The starting design is an antibody Fv modelled against a PemK/MazF family toxin from an Actinomycetes type II toxin-antitoxin system. Both variable domains meet the target, on a surface of loops, strand residues and a small helical patch.

Target sequence: MSRGDGRSHAWLPRKKGEPGEPFLPKIGELYLVSTIIYGYDPAADRPAVVITVPSNPAARSPIQIVTRTSKYVPGVAHPADLSLKCDRDGVFSDLKSVEQQLWRPQNVEYIGTLPDPYLSDVLRRFS

Starting design: VH: QVQLQESGPGLVKPSETLSLTCTVSGFSISDYNNHWVRQAPGKGLEWLGVIIQGENTKYNTPFTSRLTISVDTSKNQFSLKLSSVTAADTAVYYCARQTISYLDHWGQGTLVTVSS VL: EIVLTQSPDFQSVTPKEKVTITCRASQSVWRNLHWYQQKPDQSPKLLIKHATTLLSGIPSRFSGSGSGTDFTLTINSLEAEDAATYYCQQSNQWPWTFGQGTKLEIK

In silico complex, binder last:
């Protein structure tokens, strides 16, 4: 079975907020994610909701997120909500897989939890 | 204790290469984006470029032909080389660390004077 | 490239006064705008991230507002130690750019 091929021990979940070290989020949490996470050339960070987290830290499965855009595109519409640093209407539109190694405080910033019905809609559409 | 420290010659002759090193402690340069920013005497801040988690670079447009940012991960250092310098390159040079999309830690800066 | 224009370039102010510094972007940067303070002979210090979020340890007399193209840094009841040059910086796209700076002096 899986041997924990180096991914499982060096970046296993630790206390949230330890400087620089990887951690695991929870499903439904919303983060500002840097471009290193979502892979586009622009420098800007984006809101993203976590939809999949490996249940076993030794698993090789990625963290899955759905990024939010202000462009008019297909997806789950989400109105502006300043409590989640979403200053414009947007759409959760792009599924991304993120290596657990990259889920670090310098690359992602917690901003809140996505409420229903938006979370349920995102999970239905992108799971 | 996060710390960044610039080092290098304070005087460079015109047409030569300006070379600086930023030594960091309290974090690994491979885990963060790290930047060079300069400030000519009495002037504002000018962004020069970034090395993205020790690998890829982006440079400000006027510097793309003259600027190289590189790393030595074994020494936890990243460096700046600026070729073909003129008096216009006289400035205080800062290294800085990025968190998310902002520069949360800065070195103390080092003055480099370009003069005959 | 995105040009950030600050106003004013320079302001001489009396302690306890309210000070307002503006930054206008040549195109929308959404909330990807940050404010730095630089005291004489010191490195820049991050004050406000993402237009409005005050960094830990920064006095509450500082505040930021705006989104898109028009941003404001406000100092309510200026203190003597606030004499410095203030810069806005956008992180919306490469290359990153700074405003030209606003120098505050105490009368």

Numbering runs sequentially along each chain, not by an antibody scheme. Binder residues are marked VH or VL, and unmarked residues are the target's.

In CDR-H3, VH Ile100 lies against target Asp45 and the stretch from Gln106 to Glu109, pairing its backbone with that of Gln106. VH Ser101 and VL His50 hydrogen-bond to Asp45, while VL Trp94 and VL Trp96 cover Ala43. Salt bridges join VH Asp31 to Arg104, VH Lys58 to Asp41 and VL Lys49 to Glu109.

Each candidate is made from the current lead and compared with it. All structures and changes in binding are predictions, not measurements.

The VL p.Asn92Asp variant is predicted to bind the target about as well as the starting design. In CDR-L3, the asparagine grazes Pro42, Ala43 and Ala44. The aspartate grazes the two alanines and Arg88 without forming a salt bridge, so its charge appears to find little use. The edit is not kept.

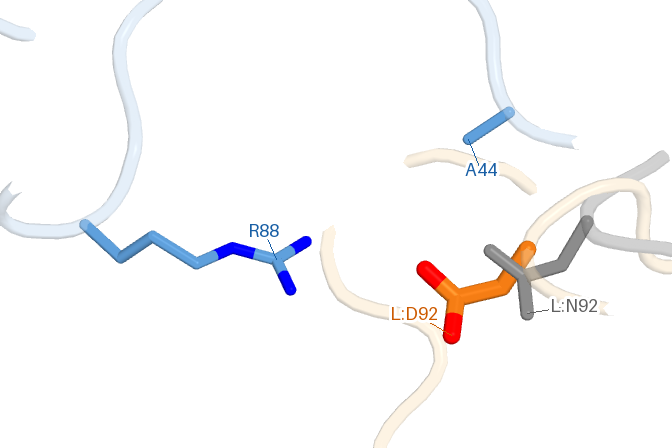
VL p.Asn92Asp, with the old side chain in gray, the new one in orange, and target Ala44 and Arg88 in blue. These views use one predicted model apiece and draw its polar contacts as dashes; the text goes by what most predictions agree on, which may be fewer bonds.

Owing to VH p.Ile52Leu with VL p.Trp30Asp/p.Asn92Asp, the modelled complex strengthens. In CDR-L1, VL Trp30 rests against Arg88, whereas VL Asp30 answers its charge with a salt bridge. VH Leu52 trades a glancing contact with Ile36 for packing against Tyr40, and a backbone hydrogen bond to Ala44 passes from VL Ser91 to VL Asp92. The salt bridge is a plausible contributor, though its share cannot be isolated. All three edits enter the current lead.

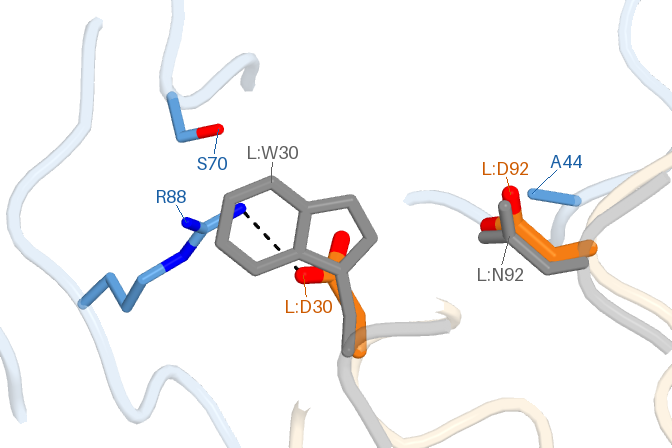
VL p.Trp30Asp/p.Asn92Asp beside target Ala44, Ser70 and Arg88.

The bottom line on VL p.Ser91Gly is much poorer predicted binding. Serine and glycine both only skim Ala43 and Ala44 from CDR-L3, and VL Asn32 gains contact with Asp45. These contacts do not explain the loss, and the current lead stands.

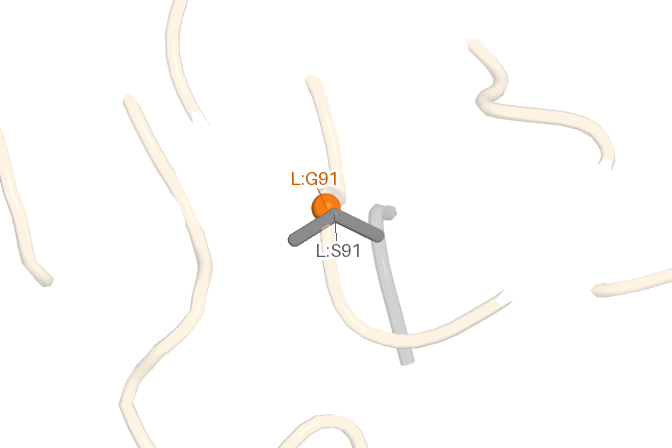
The site of VL p.Ser91Gly, with no target residue near enough to be drawn.

VH p.Gln53Tyr with VL p.Asp30Glu disfavors binding in the model. In CDR-H2, the tyrosine keeps the glutamine's contact with Ile36 and hydrogen bond to Asn107, and adds packing against Asn107. VL Glu30, however, loses the Arg88 salt bridge and merely brushes Ser70. That pairing may depend on side-chain length as well as charge, although the tyrosine could also carry a cost. Neither edit is kept.

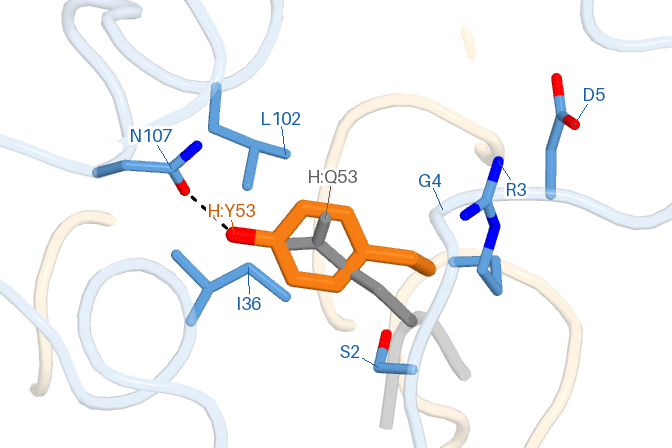
VH p.Gln53Tyr among target residues including Ile36, Leu102 and Asn107.

Against the current lead, the computed outcome for VH p.Gln53Glu with VL p.Asp30Trp/p.Asp92Asn is a large loss. VH Glu53 stays on Ile36 but drops the hydrogen bond to Asn107, leaving a charge beside a nonpolar side chain. Restoring VL Trp30 removes the Arg88 salt bridge, while VL Asn92 preserves the backbone bond to Ala44. The first two changes seem the likelier causes, and the candidate is set aside.

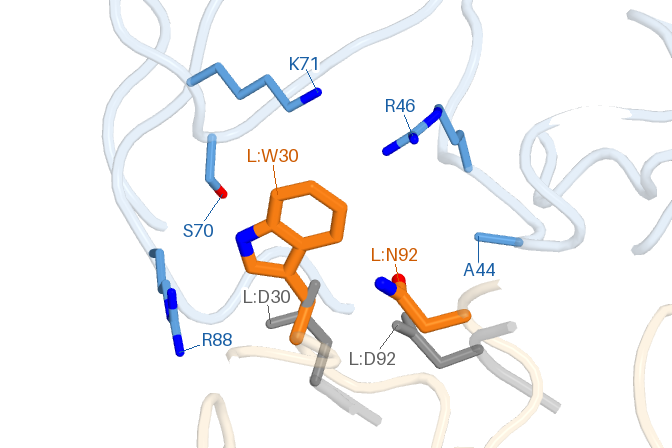
VL p.Asp30Trp/p.Asp92Asn with target Ala44, Arg46, Ser70, Lys71 and Arg88.

VH p.Asp31Ser/p.Asn56Met is predicted to be strongly unfavorable for binding. In CDR-H1, VH Asp31 makes a salt bridge to Arg104 and a backbone hydrogen bond to Gln106, and the serine makes neither. VH Gln53 also loses its bond to Asn107. VH Met56 settles against Tyr40, which the asparagine hardly reaches, but this apparently cannot repay the missing polar contacts. The current lead is unchanged.

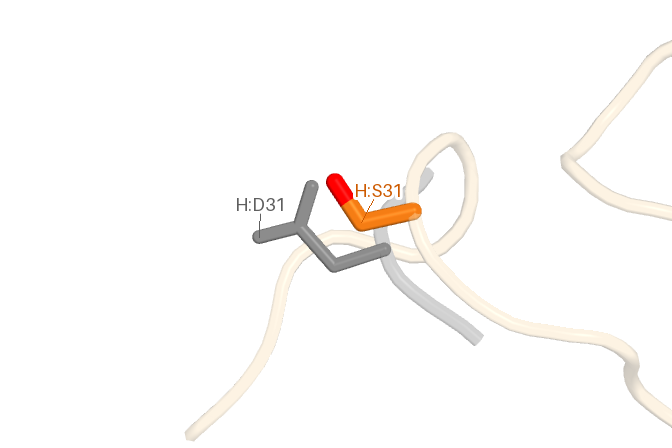
VH p.Asp31Ser, with the old binder laid onto the new pose and no target residue close enough to be drawn.

The variant carrying VH p.Tyr32Lys and VL p.Trp94Pro is expected to bind far worse. In the current lead, VH Tyr32 leans on Gln106 and VL Trp94 on Ala43. The candidate cannot be placed reliably on the target, so its contacts are unknown. Removing two aromatic surfaces may be responsible, and proline could also distort CDR-L3. Both edits are dropped.

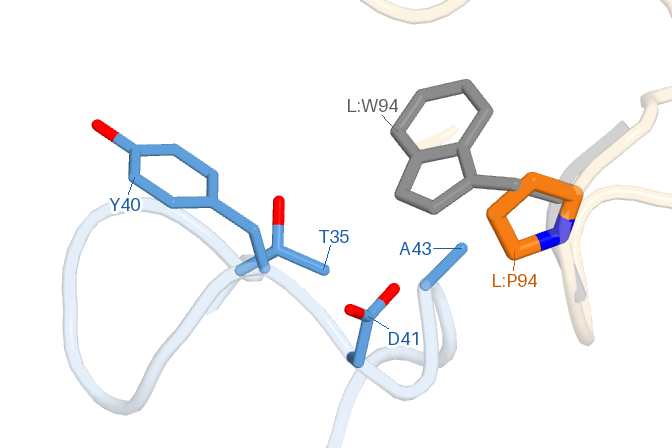
VL p.Trp94Pro laid onto the earlier design's pose, near target Thr35, Tyr40, Asp41 and Ala43.

With VH p.Ile100Leu, the predicted complex strengthens. Leucine retains the backbone bond to Gln106 and the packing from Gln106 to Glu109, and also reaches target Leu32, Val33 and Asp45. The two side chains are equal in size, so moving the branch one carbon outward probably gives a better-fitting shape. Elsewhere, VH Ser101 adds a backbone bond to Asp45, VL Arg31 a salt bridge to Asp87, and VL Asn32 a contact with Ala44. This candidate becomes the current lead.

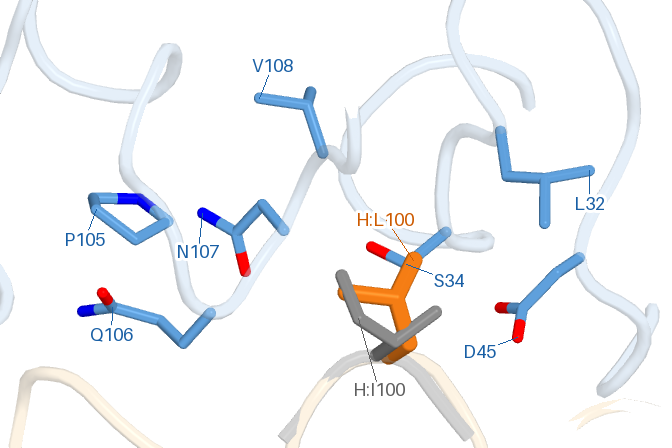
VH p.Ile100Leu amid target Leu32, Ser34, Asp45 and Pro105 through Val108.

For VH p.Asn56Ser/p.Ser101Gly with VL p.Asp92Thr, the bottom line is essentially unaffected predicted binding. Neither residue at VH 56 holds a steady contact. VH Gly101 gives up the serine's side-chain bond to Asp45 but keeps the backbone one, and VL Thr92 loses the backbone bond to Ala44. The lost bonds seem dispensable in this combination, perhaps offset by new packing of VL Asn32 against Asp45. The edits are not carried forward.

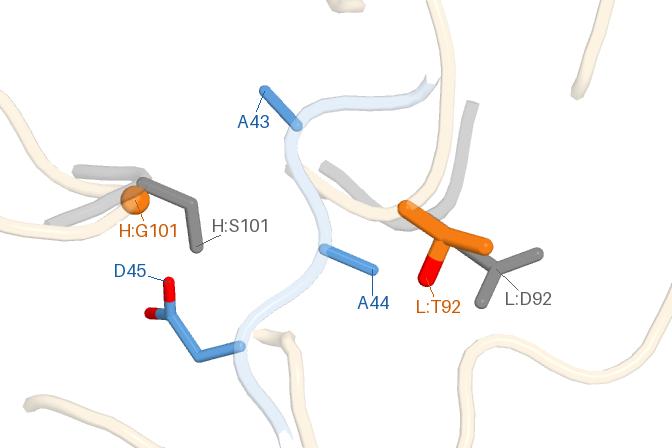
VL p.Asp92Thr and VH p.Ser101Gly beside target Ala43, Ala44 and Asp45.

VH p.Asn56Leu, within CDR-H2, has a neutral influence on modelled binding. Neither asparagine nor leucine engages the target steadily, so the added nonpolar surface presumably has nothing to bury itself against. The asparagine stays.

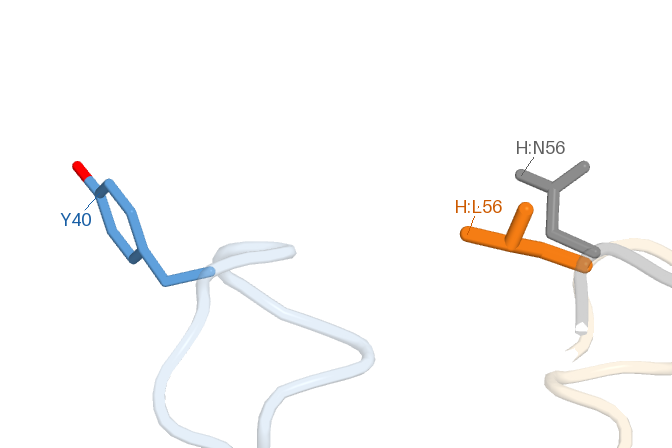
VH p.Asn56Leu shown with target Tyr40.

Compared with the current lead, the predicted outcome for VL p.His50Ile/p.Thr53Asp is a wash. In CDR-L2, VL Ile50 still meets target Leu32 but cannot supply the histidine's hydrogen bond to Asp45. VL Asp53 turns a hydrogen bond with Lys85 into a salt bridge, yet sits near the similarly charged Glu109. VH Tyr102 gains a bond to Glu109, while VH Leu100 loses some packing. Gains and costs plausibly cancel, and neither edit is kept.

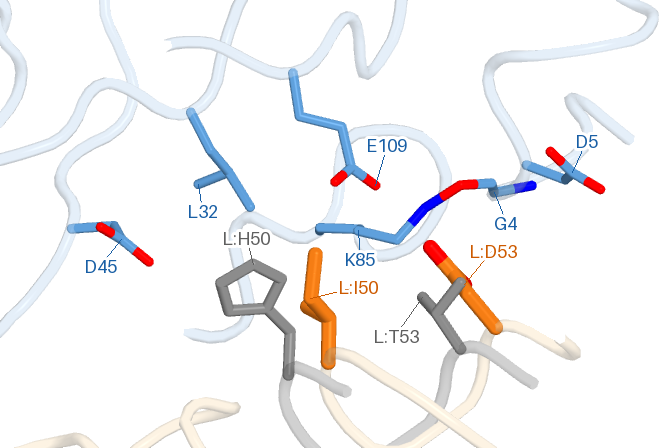
VL p.His50Ile/p.Thr53Asp with target residues including Leu32, Asp45, Lys85 and Glu109.

VH p.Gln53Phe with VL p.Ser91Gly is computed to be favorable for binding. The phenylalanine forgoes the hydrogen bond to Asn107 and lies against Ile36, Leu102 and Asn107, a largely nonpolar patch suited to an aromatic ring. VL Gly91 lacks the backbone bond to Ala44 that the serine makes in the current lead. VL Asn32 gains contact with Asp45, and VH Leu100 sheds some packing. Since the glycine alone fares much worse in an earlier lead, the phenylalanine is the likelier source of the gain, though the changed background prevents firm credit. Both edits enter the current lead.

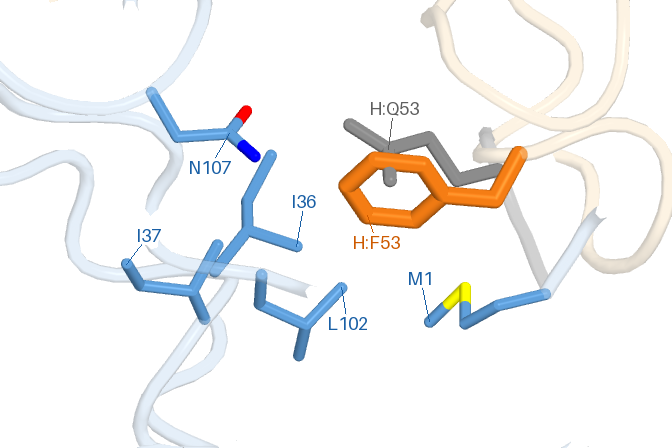
VH p.Gln53Phe beside target Met1, Ile36, Ile37, Leu102 and Asn107.

The VL p.Ser28Asp variant is predicted to bind about as well as the current lead. In CDR-L1, the serine's faint contact with Arg88 becomes a salt bridge. VL Asp30 already pairs with that arginine, so a second carboxylate may add little. The serine remains.

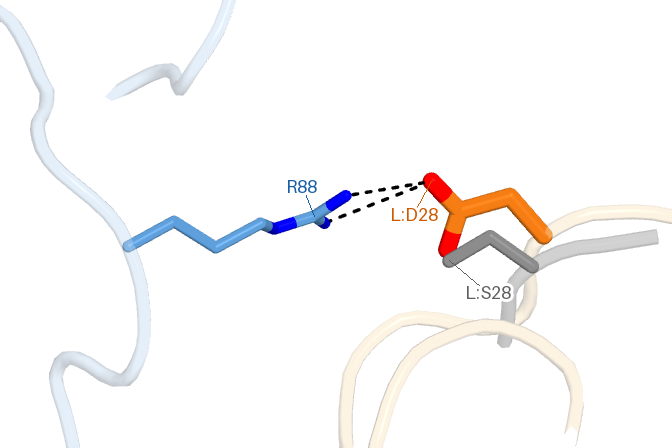
VL p.Ser28Asp next to target Arg88.

Owing to VH p.Ser30Arg/p.Phe53Tyr with VL p.Arg31Glu, the modelled complex weakens. VH Ser30 only brushes target Ser2, and the arginine finds no steady partner. VH Tyr53 keeps Ile36 and Leu102 but loses Asn107. VL Arg31, although close to the positive Lys85, lies against it and forms a salt bridge with Asp87, whereas VL Glu31 confronts Asp87 with a like charge. This reversal is a reasonable suspect, but tyrosine at VH 53 also features in an earlier loss. None of the edits is kept.

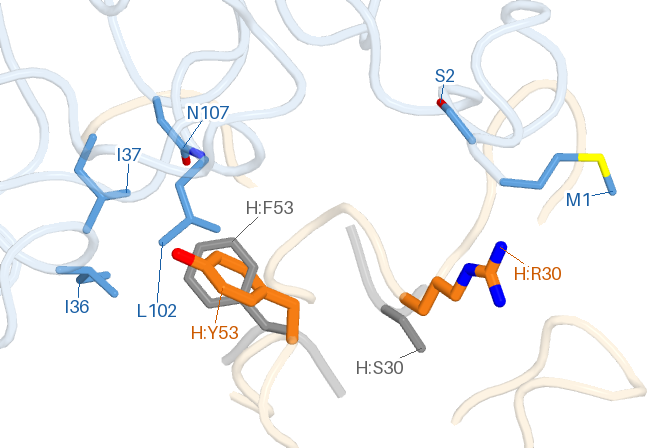
VH p.Ser30Arg/p.Phe53Tyr with target residues including Ser2, Ile36, Leu102 and Asn107.

The bottom line on VH p.Ser101Lys is far poorer predicted binding. The serine bonds to Asp45 through both backbone and side chain, while the lysine variant yields no dependable pose. Lysine might seem a natural partner for an aspartate, but its failure, together with the tolerance of glycine, suggests room for only a small residue. The edit is rejected.

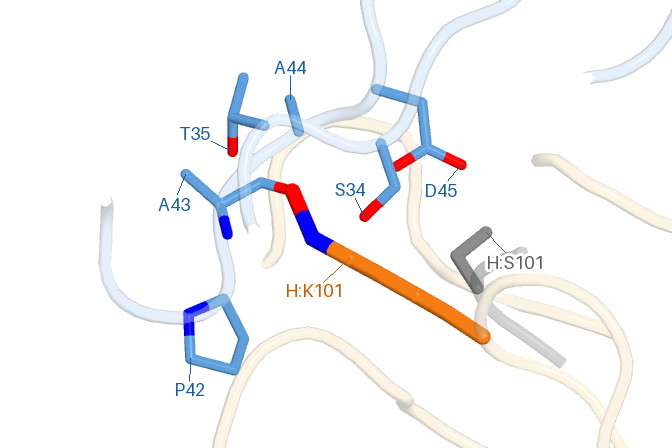
VH p.Ser101Lys with target Ser34, Thr35 and Pro42 through Asp45.

The best design overall carries VH p.Ile52Leu/p.Gln53Phe/p.Ile100Leu and VL p.Trp30Asp/p.Ser91Gly/p.Asn92Asp. It is predicted to bind far better than the starting design, and its interface is modelled with confidence.

Final design: VH: QVQLQESGPGLVKPSETLSLTCTVSGFSISDYNNHWVRQAPGKGLEWLGVILFGENTKYNTPFTSRLTISVDTSKNQFSLKLSSVTAADTAVYYCARQTLSYLDHWGQGTLVTVSS VL: EIVLTQSPDFQSVTPKEKVTITCRASQSVDRNLHWYQQKPDQSPKLLIKHATTLLSGIPSRFSGSGSGTDFTLTINSLEAEDAATYYCQQGDQWPWTFGQGTKLEIK

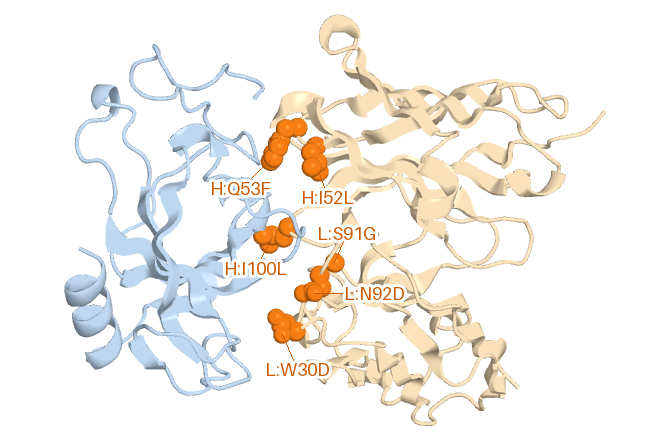
The whole final complex, with the target in pale blue, the binder in pale orange and side chains that differ from the start as orange spheres.

Against this target, the predictions favor well-shaped nonpolar side chains supported by matched charges. Leucine suits VH 100, against Asp45 and Asn107 to Glu109, and its neighbor VH 101 should stay small and keep its backbone bond to Asp45. The best combination places phenylalanine at VH 53 on Ile36 and Leu102, and retains VH Tyr32 on Gln106 and VL Trp94 and VL Trp96 on Ala43. The favored charges are aspartate at VH 31 for Arg104, aspartate at VL 30 for Arg88 and arginine at VL 31 for Asp87, although this evidence comes from combined edits. The salt bridges of VH Lys58 and VL Lys49 persist but are untested.

The predictions disfavor lysine at VH 101, along with combinations that break the favored charge pairs, strip away aromatic contacts, or put glutamate or tyrosine at VH 53. Glycine at VL 91 appears to depend on its context and is not favored as a lone edit. Little is expected from varying VH 56 or offering Arg88 a second acidic partner.